# A nanobody against an FeS cluster biogenesis protein

The target is an FeS cluster biogenesis domain-containing protein from Eubacteriales.

Target sequence: MSIELTQAAKDQLDKMLSDDRYMRIALNKTGCCNFTLDFYVDRMRSKDELIDVDGYGFLISELEKPILDSVVKIDYGRKGIFKDFRAVMR

Starting nanobody, numbered sequentially: QVQLQESGGGLVQPGGSLRLSCAASGSISSFSYMGWYRQVPGKERELVATILRRGRTGFADSARGRFTISRGNAKNTVYLQMNNLKPEDTAVYYCWSGSGSSIKDRTWGQGTQVTVSS

Folding the sequences together gives this model.
């Protein structure tokens, strides 16, 4: 029911996050009917929500709230020639 | 199923301090995470501080450096220590508690008034 993190994601988050530094999930519309979720380190702001995903802190805005219901898992792995986070949707 | 009760609000002069408490009762798990919102009547609710189940904390810009958040030992209690208070900190402060990733599942308290005025 809750969003799960893969071990690869946890390992990367342990390297990147600290007090007052959390992973932002940002909706990025890339076309007429397409979107992506971008992941980057950020600080909490007054209009954010800070959610606990498997013990790690993630930041979202109002835009991401509806789509988070469809996220099953967050992984960290290959994305072309580099690695990045990605959401696995239901 | 979780009930939250805030306390510690009141009237204080600018530069003063207050410590808010939030006590959770009912079917709360040790994995719950908690935080504080504040709201001025007629304005949108503002996130102030969050403490995650692993103990990491986050603060909005307006609170960073002036407020601290901590969790009571084996009790489901959270404290917000507010220092160097300013008139713009005047609001009703609401404790919340959540489990899992869904914001919709968060439980809210009834609020405690903080007034910063000379």

Nothing here was measured: all structures and binding effects are computational predictions.

## CDR2 and its neighbours

The Phe59 to Ala variant was predicted to bind the target far better than the starting binder. In CDR2, Phe59 had only grazed the target's Asp20 and Met44. Ala59 made a backbone hydrogen bond to that aspartate, and the binder's Ala60 settled against the methionine. Removing the ring may have let this segment sit more comfortably. This design became the current lead.

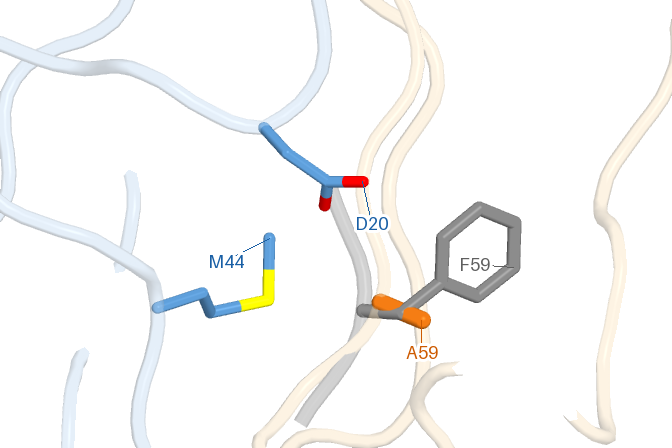
Phe59 to Ala near target Asp20 and Met44, with the old side chain gray, the new one orange and target residues blue. Throughout, dashed lines are the polar contacts of just the one model drawn; the text goes by what most predictions agree on, which may be fewer bonds.

Introduced into this binder, Arg54 to Lys was a predicted improvement and was carried forward. The CDR2 arginine had formed a salt bridge with target Asp14, hydrogen-bonded to target Tyr56 and lain against target Gly55. Lysine kept only the glycine contact, so the contacts did not explain the gain.

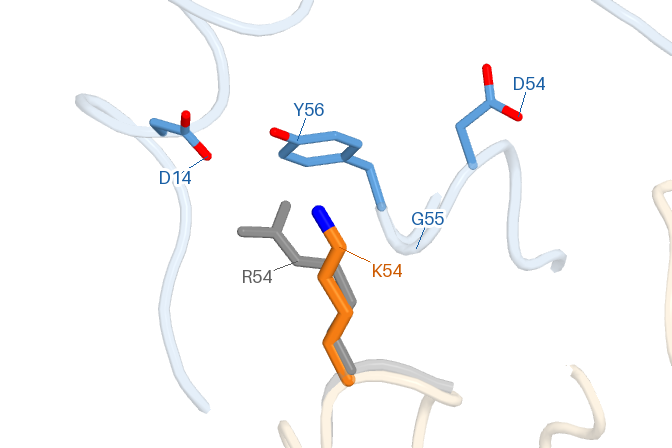
Arg54 to Lys near target Asp14, Asp54, Gly55 and Tyr56.

With Arg53 to Lys, predicted binding was roughly preserved, and the current lead stayed unchanged. Lysine lost arginine's salt bridge to target Asp52 but still rested against that residue and hydrogen-bonded to it through the backbone. The salt bridge therefore seemed dispensable.

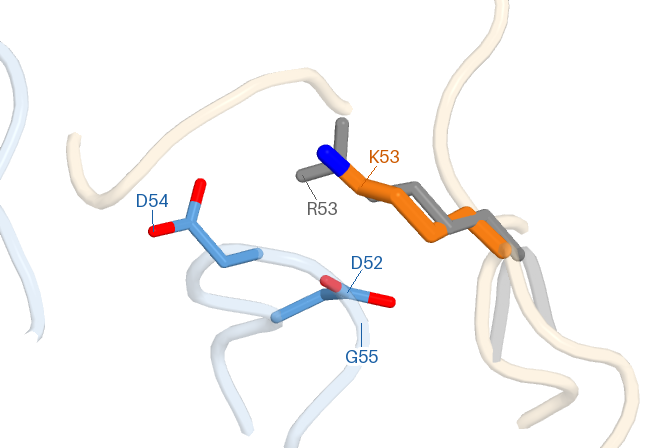
Arg53 to Lys near target Asp52, Asp54 and Gly55.

A design combining Tyr33 to Ala, Lys54 to Arg and Ala59 to Phe was computed to bind far less strongly than the current lead. In CDR1, Tyr33 had covered the target's Ile51 and Asp52, whereas alanine reached only the aspartate. Arg54 recovered its earlier contacts, but both reversions undid favorable edits, so the lost tyrosine could not be blamed alone.

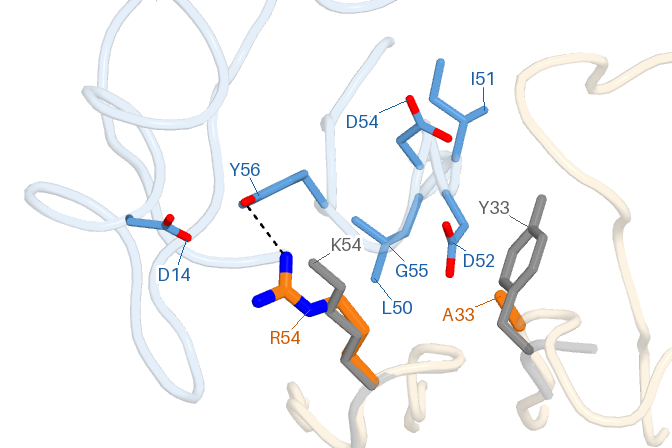
Lys54 to Arg and Tyr33 to Ala near target Asp14, Ile51, Asp52 and Tyr56.

With Thr50 to Val, Leu52 to Pro and Gly58 to Arg, binding was expected to be far poorer. The binder could not be placed reliably. These CDR2 positions had met the target's Leu50, Asp52, Gly57 and Tyr22. Proline restricts the backbone and arginine adds considerable bulk, but no edit was isolated.

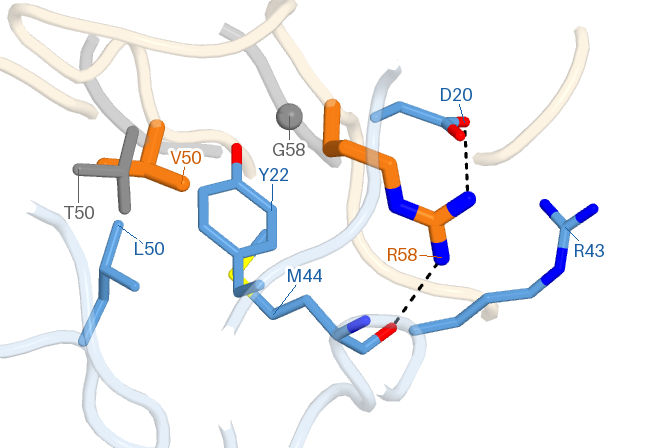
Gly58 to Arg and Thr50 to Val near target Tyr22, Met44 and Leu50.

## CDR2 and CDR3 along the target's strands

Modelled binding strength for Lys54 to Leu, Thr57 to Tyr and Arg106 to Leu together seemed far lower than for the current lead. Leu54 still touched target Gly55, while Tyr57 leaned on target Asp19 and lost the backbone hydrogen bond to target Tyr22. In CDR3, Arg106 had made a salt bridge with target Glu49 and a hydrogen bond to the backbone of target Leu50. Leucine could make neither, which plausibly contributed.

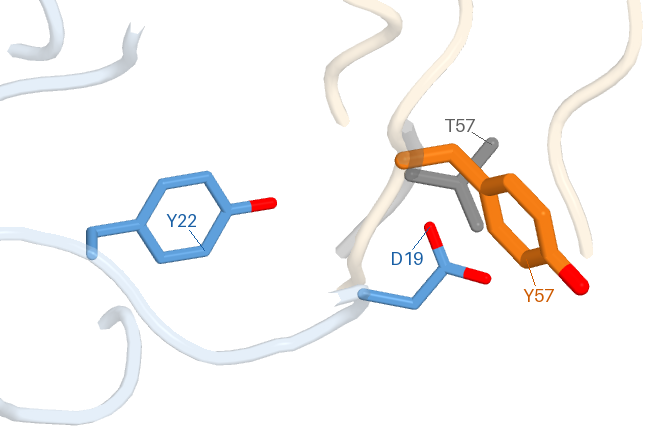
Thr57 to Tyr near target Asp19 and Tyr22.

The Arg106 to Glu variant was predicted to bind far worse. The salt bridge to target Glu49 gave way to neighbouring negative charges, and the binder's framework residues Tyr37 and Leu47 also lost hold of that glutamate. Repulsion probably disturbed the whole cluster.

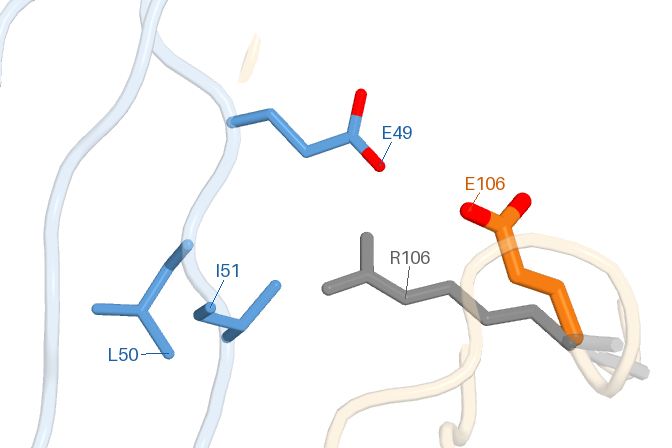
Arg106 to Glu near target Glu49, Leu50 and Ile51.

Gly58 to Asp was a predicted setback. Glycine had hydrogen-bonded to target Tyr22 through its backbone. Aspartate also bonded to that tyrosine and touched target Met44, but the binder's Leu52 lost contact with the target's Tyr22 and Gly57. Accommodating a side chain here may have displaced neighbouring residues.

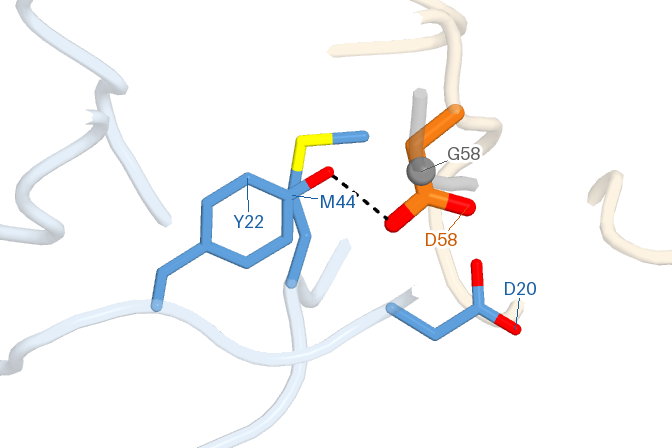
Gly58 to Asp near target Asp20, Tyr22 and Met44.

With Thr50 to Lys, predicted binding was greatly diminished. Threonine had nestled against target Leu50, whereas the variant yielded no dependable complex. A long, charged side chain probably fitted poorly against this hydrophobic spot.

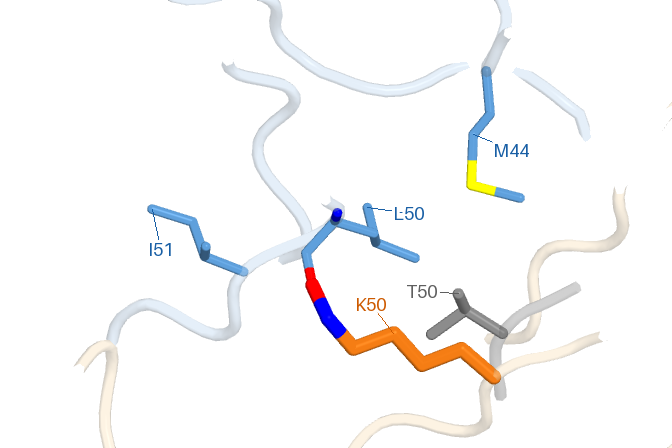
Thr50 to Lys near target Met44, Leu50 and Ile51.

The variant pairing Arg53 to Ser with Ile103 to Leu was computed to bind more strongly and became the current lead. Serine gave up the salt bridge but hydrogen-bonded to target Asp52 and the backbone of target Gly55. In CDR3, leucine kept isoleucine's contacts with the target's Glu49, Ile51 and Lys65. Either compact hydrogen bonding or a better hydrophobic fit could have helped.

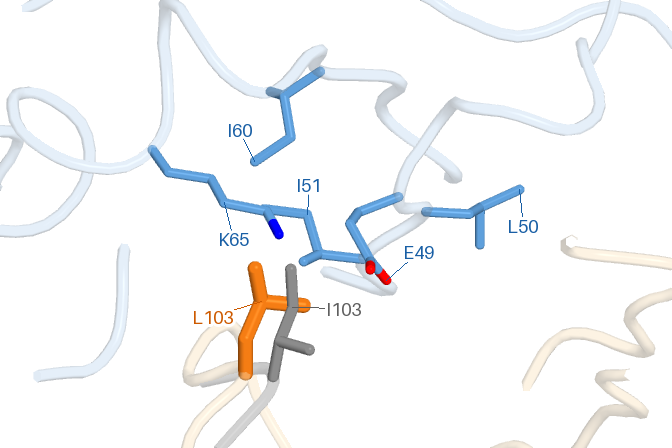
Ile103 to Leu near target Glu49, Ile51 and Lys65.

With Arg106 to Ile, binding was expected to be poorer. Isoleucine found no lasting partner, forfeiting the bonds to the target's Glu49 and Leu50, and the binder's Tyr37 lost its hydrogen bond to that glutamate. Even without introducing repulsion, removing arginine appeared costly.

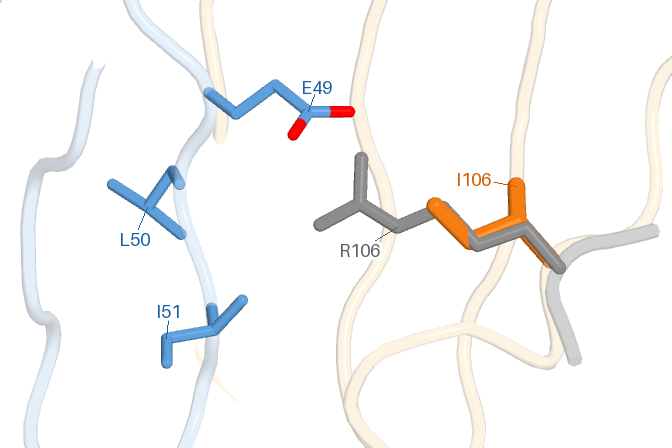
Arg106 to Ile near target Glu49, Leu50 and Ile51.

Predicted binding strength for Gly58 to Phe seemed far lower than for the current lead. Where glycine's backbone had bonded to target Tyr22, phenylalanine left no credible binding arrangement. Alongside the aspartate and arginine designs, this suggested little room for a side chain.

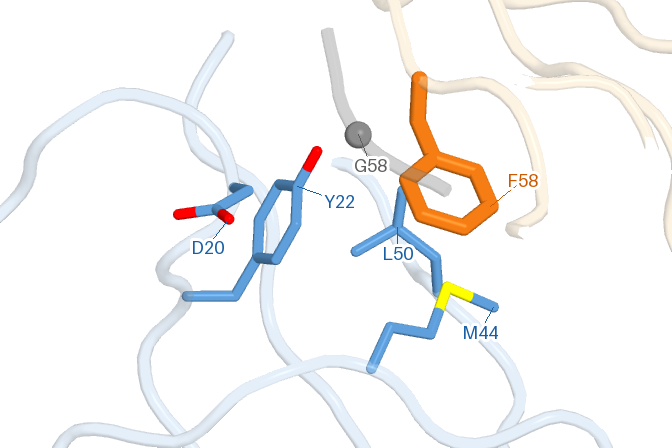
Gly58 to Phe near target Asp20, Tyr22, Met44 and Leu50.

## Across the binder's loops

The variant with Phe31 to Ser, Lys54 to Arg and Arg56 to Lys was predicted to bind better and became the current lead. Position 31 in CDR1 had no persistent target contact in either form. Arg54 regained its hydrogen bond to target Tyr56. Where the binder's Arg56 had simply touched target Ser18, lysine hydrogen-bonded to the backbones of the target's Ser18 and Arg21 and lay against its Asp19 and Tyr22. That was a plausible source of the gain, although no edit was isolated, and lysine had earlier outperformed arginine at position 54.

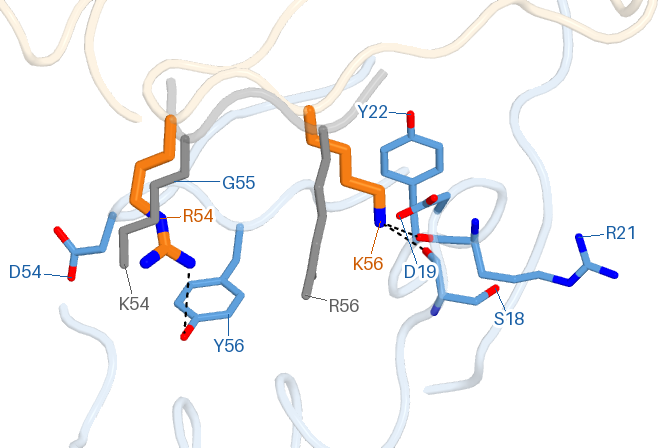
Arg56 to Lys and Lys54 to Arg near target Ser18, Asp19, Arg21, Tyr22 and Tyr56.

Together, Tyr33 to His and Ser101 to Ile were a predicted setback. Histidine retained contact with the target's Ile51 and Asp52. In CDR3, Ser101 had touched only target Ile3, while isoleucine also reached the target's Met1, Ser2, Ile51 and Val53. The binder's Leu103 lost contact with target Ile51, so the new bulk may have competed with existing packing, though histidine could also have been responsible.

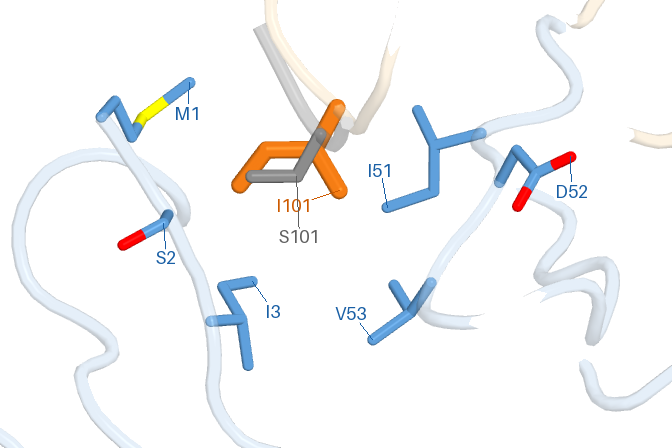
Ser101 to Ile near target Met1, Ser2, Ile3, Ile51 and Val53.

With Ala59 to Phe, predicted binding was greatly diminished. Both residues merely brushed target Met44, but with phenylalanine the binder's Ala60 lost the target's Met44 and Arg45, and its Leu52 lost target Gly57. This isolated reversal supported the inference that the ring interfered with its neighbours' fit.

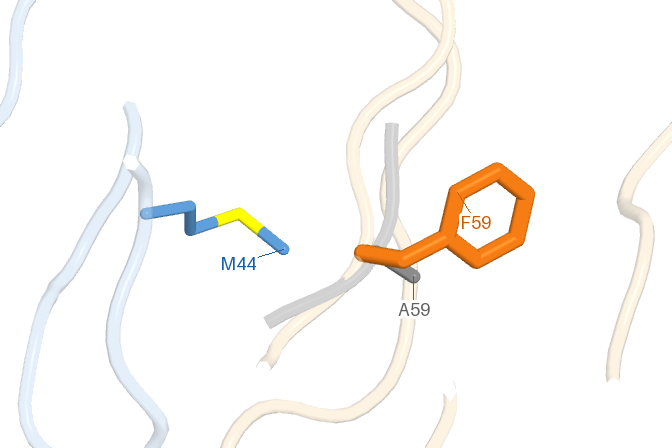
Ala59 to Phe near target Met44.

A design combining Leu52 to Tyr, Arg54 to Tyr and Arg106 to Tyr was computed to bind far less strongly, with no trustworthy placement on the target. The original residues had engaged the target's strands from Glu49 to Gly57. Crowding by the rings and loss of the salt bridge to target Glu49 were both possible causes.

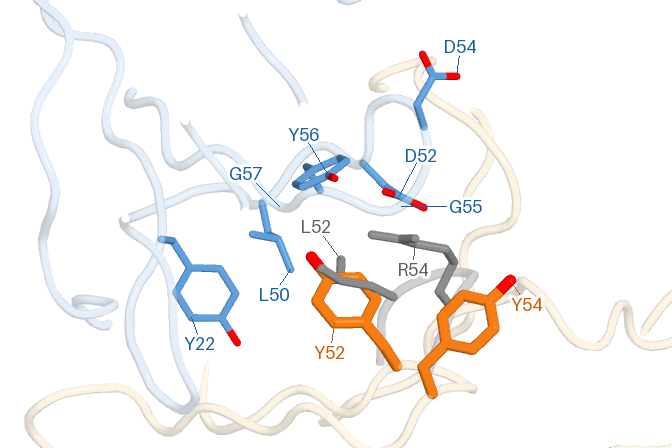
Leu52 to Tyr and Arg54 to Tyr near target Leu50, Asp52, Gly55 and Tyr56.

With Gly100 to Leu, binding was expected to be poorer. This CDR3 glycine had skimmed the target's Ser2 and Asp52. Leucine pressed against the aspartate, a poor partner for a hydrophobic group, while the binder's Tyr37 and Leu47 stopped packing against target Glu49. Lost loop flexibility may also have mattered.

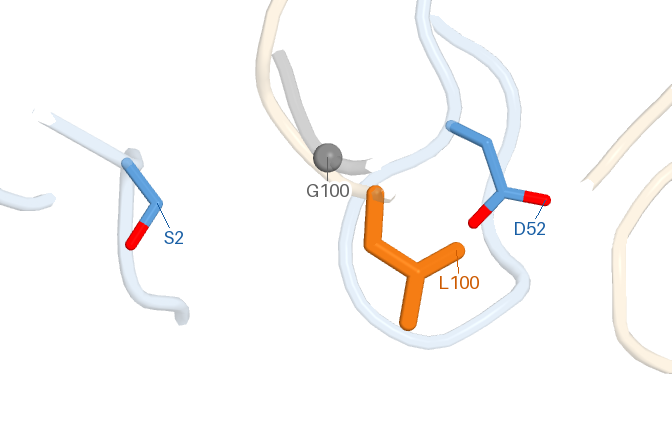
Gly100 to Leu near target Ser2 and Asp52.

## What the target wants from a binder

The best design carried Phe31 to Ser, Arg53 to Ser, Arg56 to Lys, Phe59 to Ala and Ile103 to Leu, with position 54 back at arginine. Its interface was confidently modelled, and it was predicted to bind far better than the starting binder.

Final sequence: QVQLQESGGGLVQPGGSLRLSCAASGSISSSSYMGWYRQVPGKERELVATILSRGKTGAADSARGRFTISRGNAKNTVYLQMNNLKPEDTAVYYCWSGSGSSLKDRTWGQGTQVTVSS

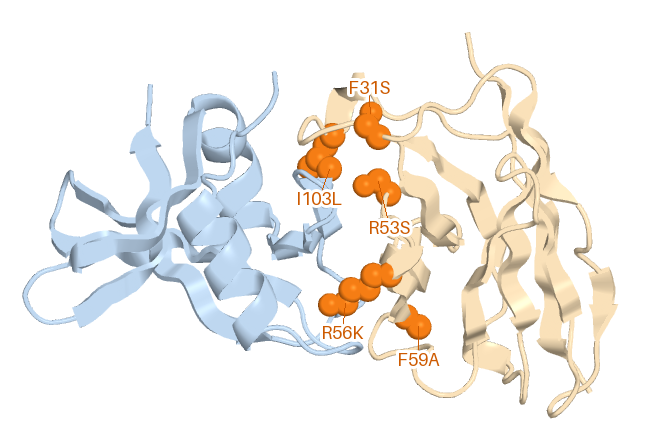
The final complex, with the target pale blue, the binder pale orange and side chains differing from the start as orange spheres.

The predictions favored a binder built around the target's strand from Glu49 to Asp52. Its glutamate was served by the binder's Arg106 salt bridge and Tyr37 hydrogen bond, and every design replacing that arginine fared worse. The binder's Tyr33, Thr50, Leu52 and Leu103 covered the target's hydrophobic Leu50 and Ile51, while a small polar Ser53 sufficed at target Asp52.

Alongside this strand, the best design used Lys56 to reach target backbone around Ser18 and Arg21, and framework residues Leu47, Ala60, Asp61 and Arg64 to hold the target's loop from Arg43 to Asp48. Either lysine or arginine could serve at binder position 54.

The predictions favored keeping binder positions 58, 59 and 100 small, and avoiding lysine at 50 or a negative charge at 106. Added bulk often brought new contacts at the expense of neighbouring ones, so the fit of the whole surface appeared to matter more than any one side chain's reach.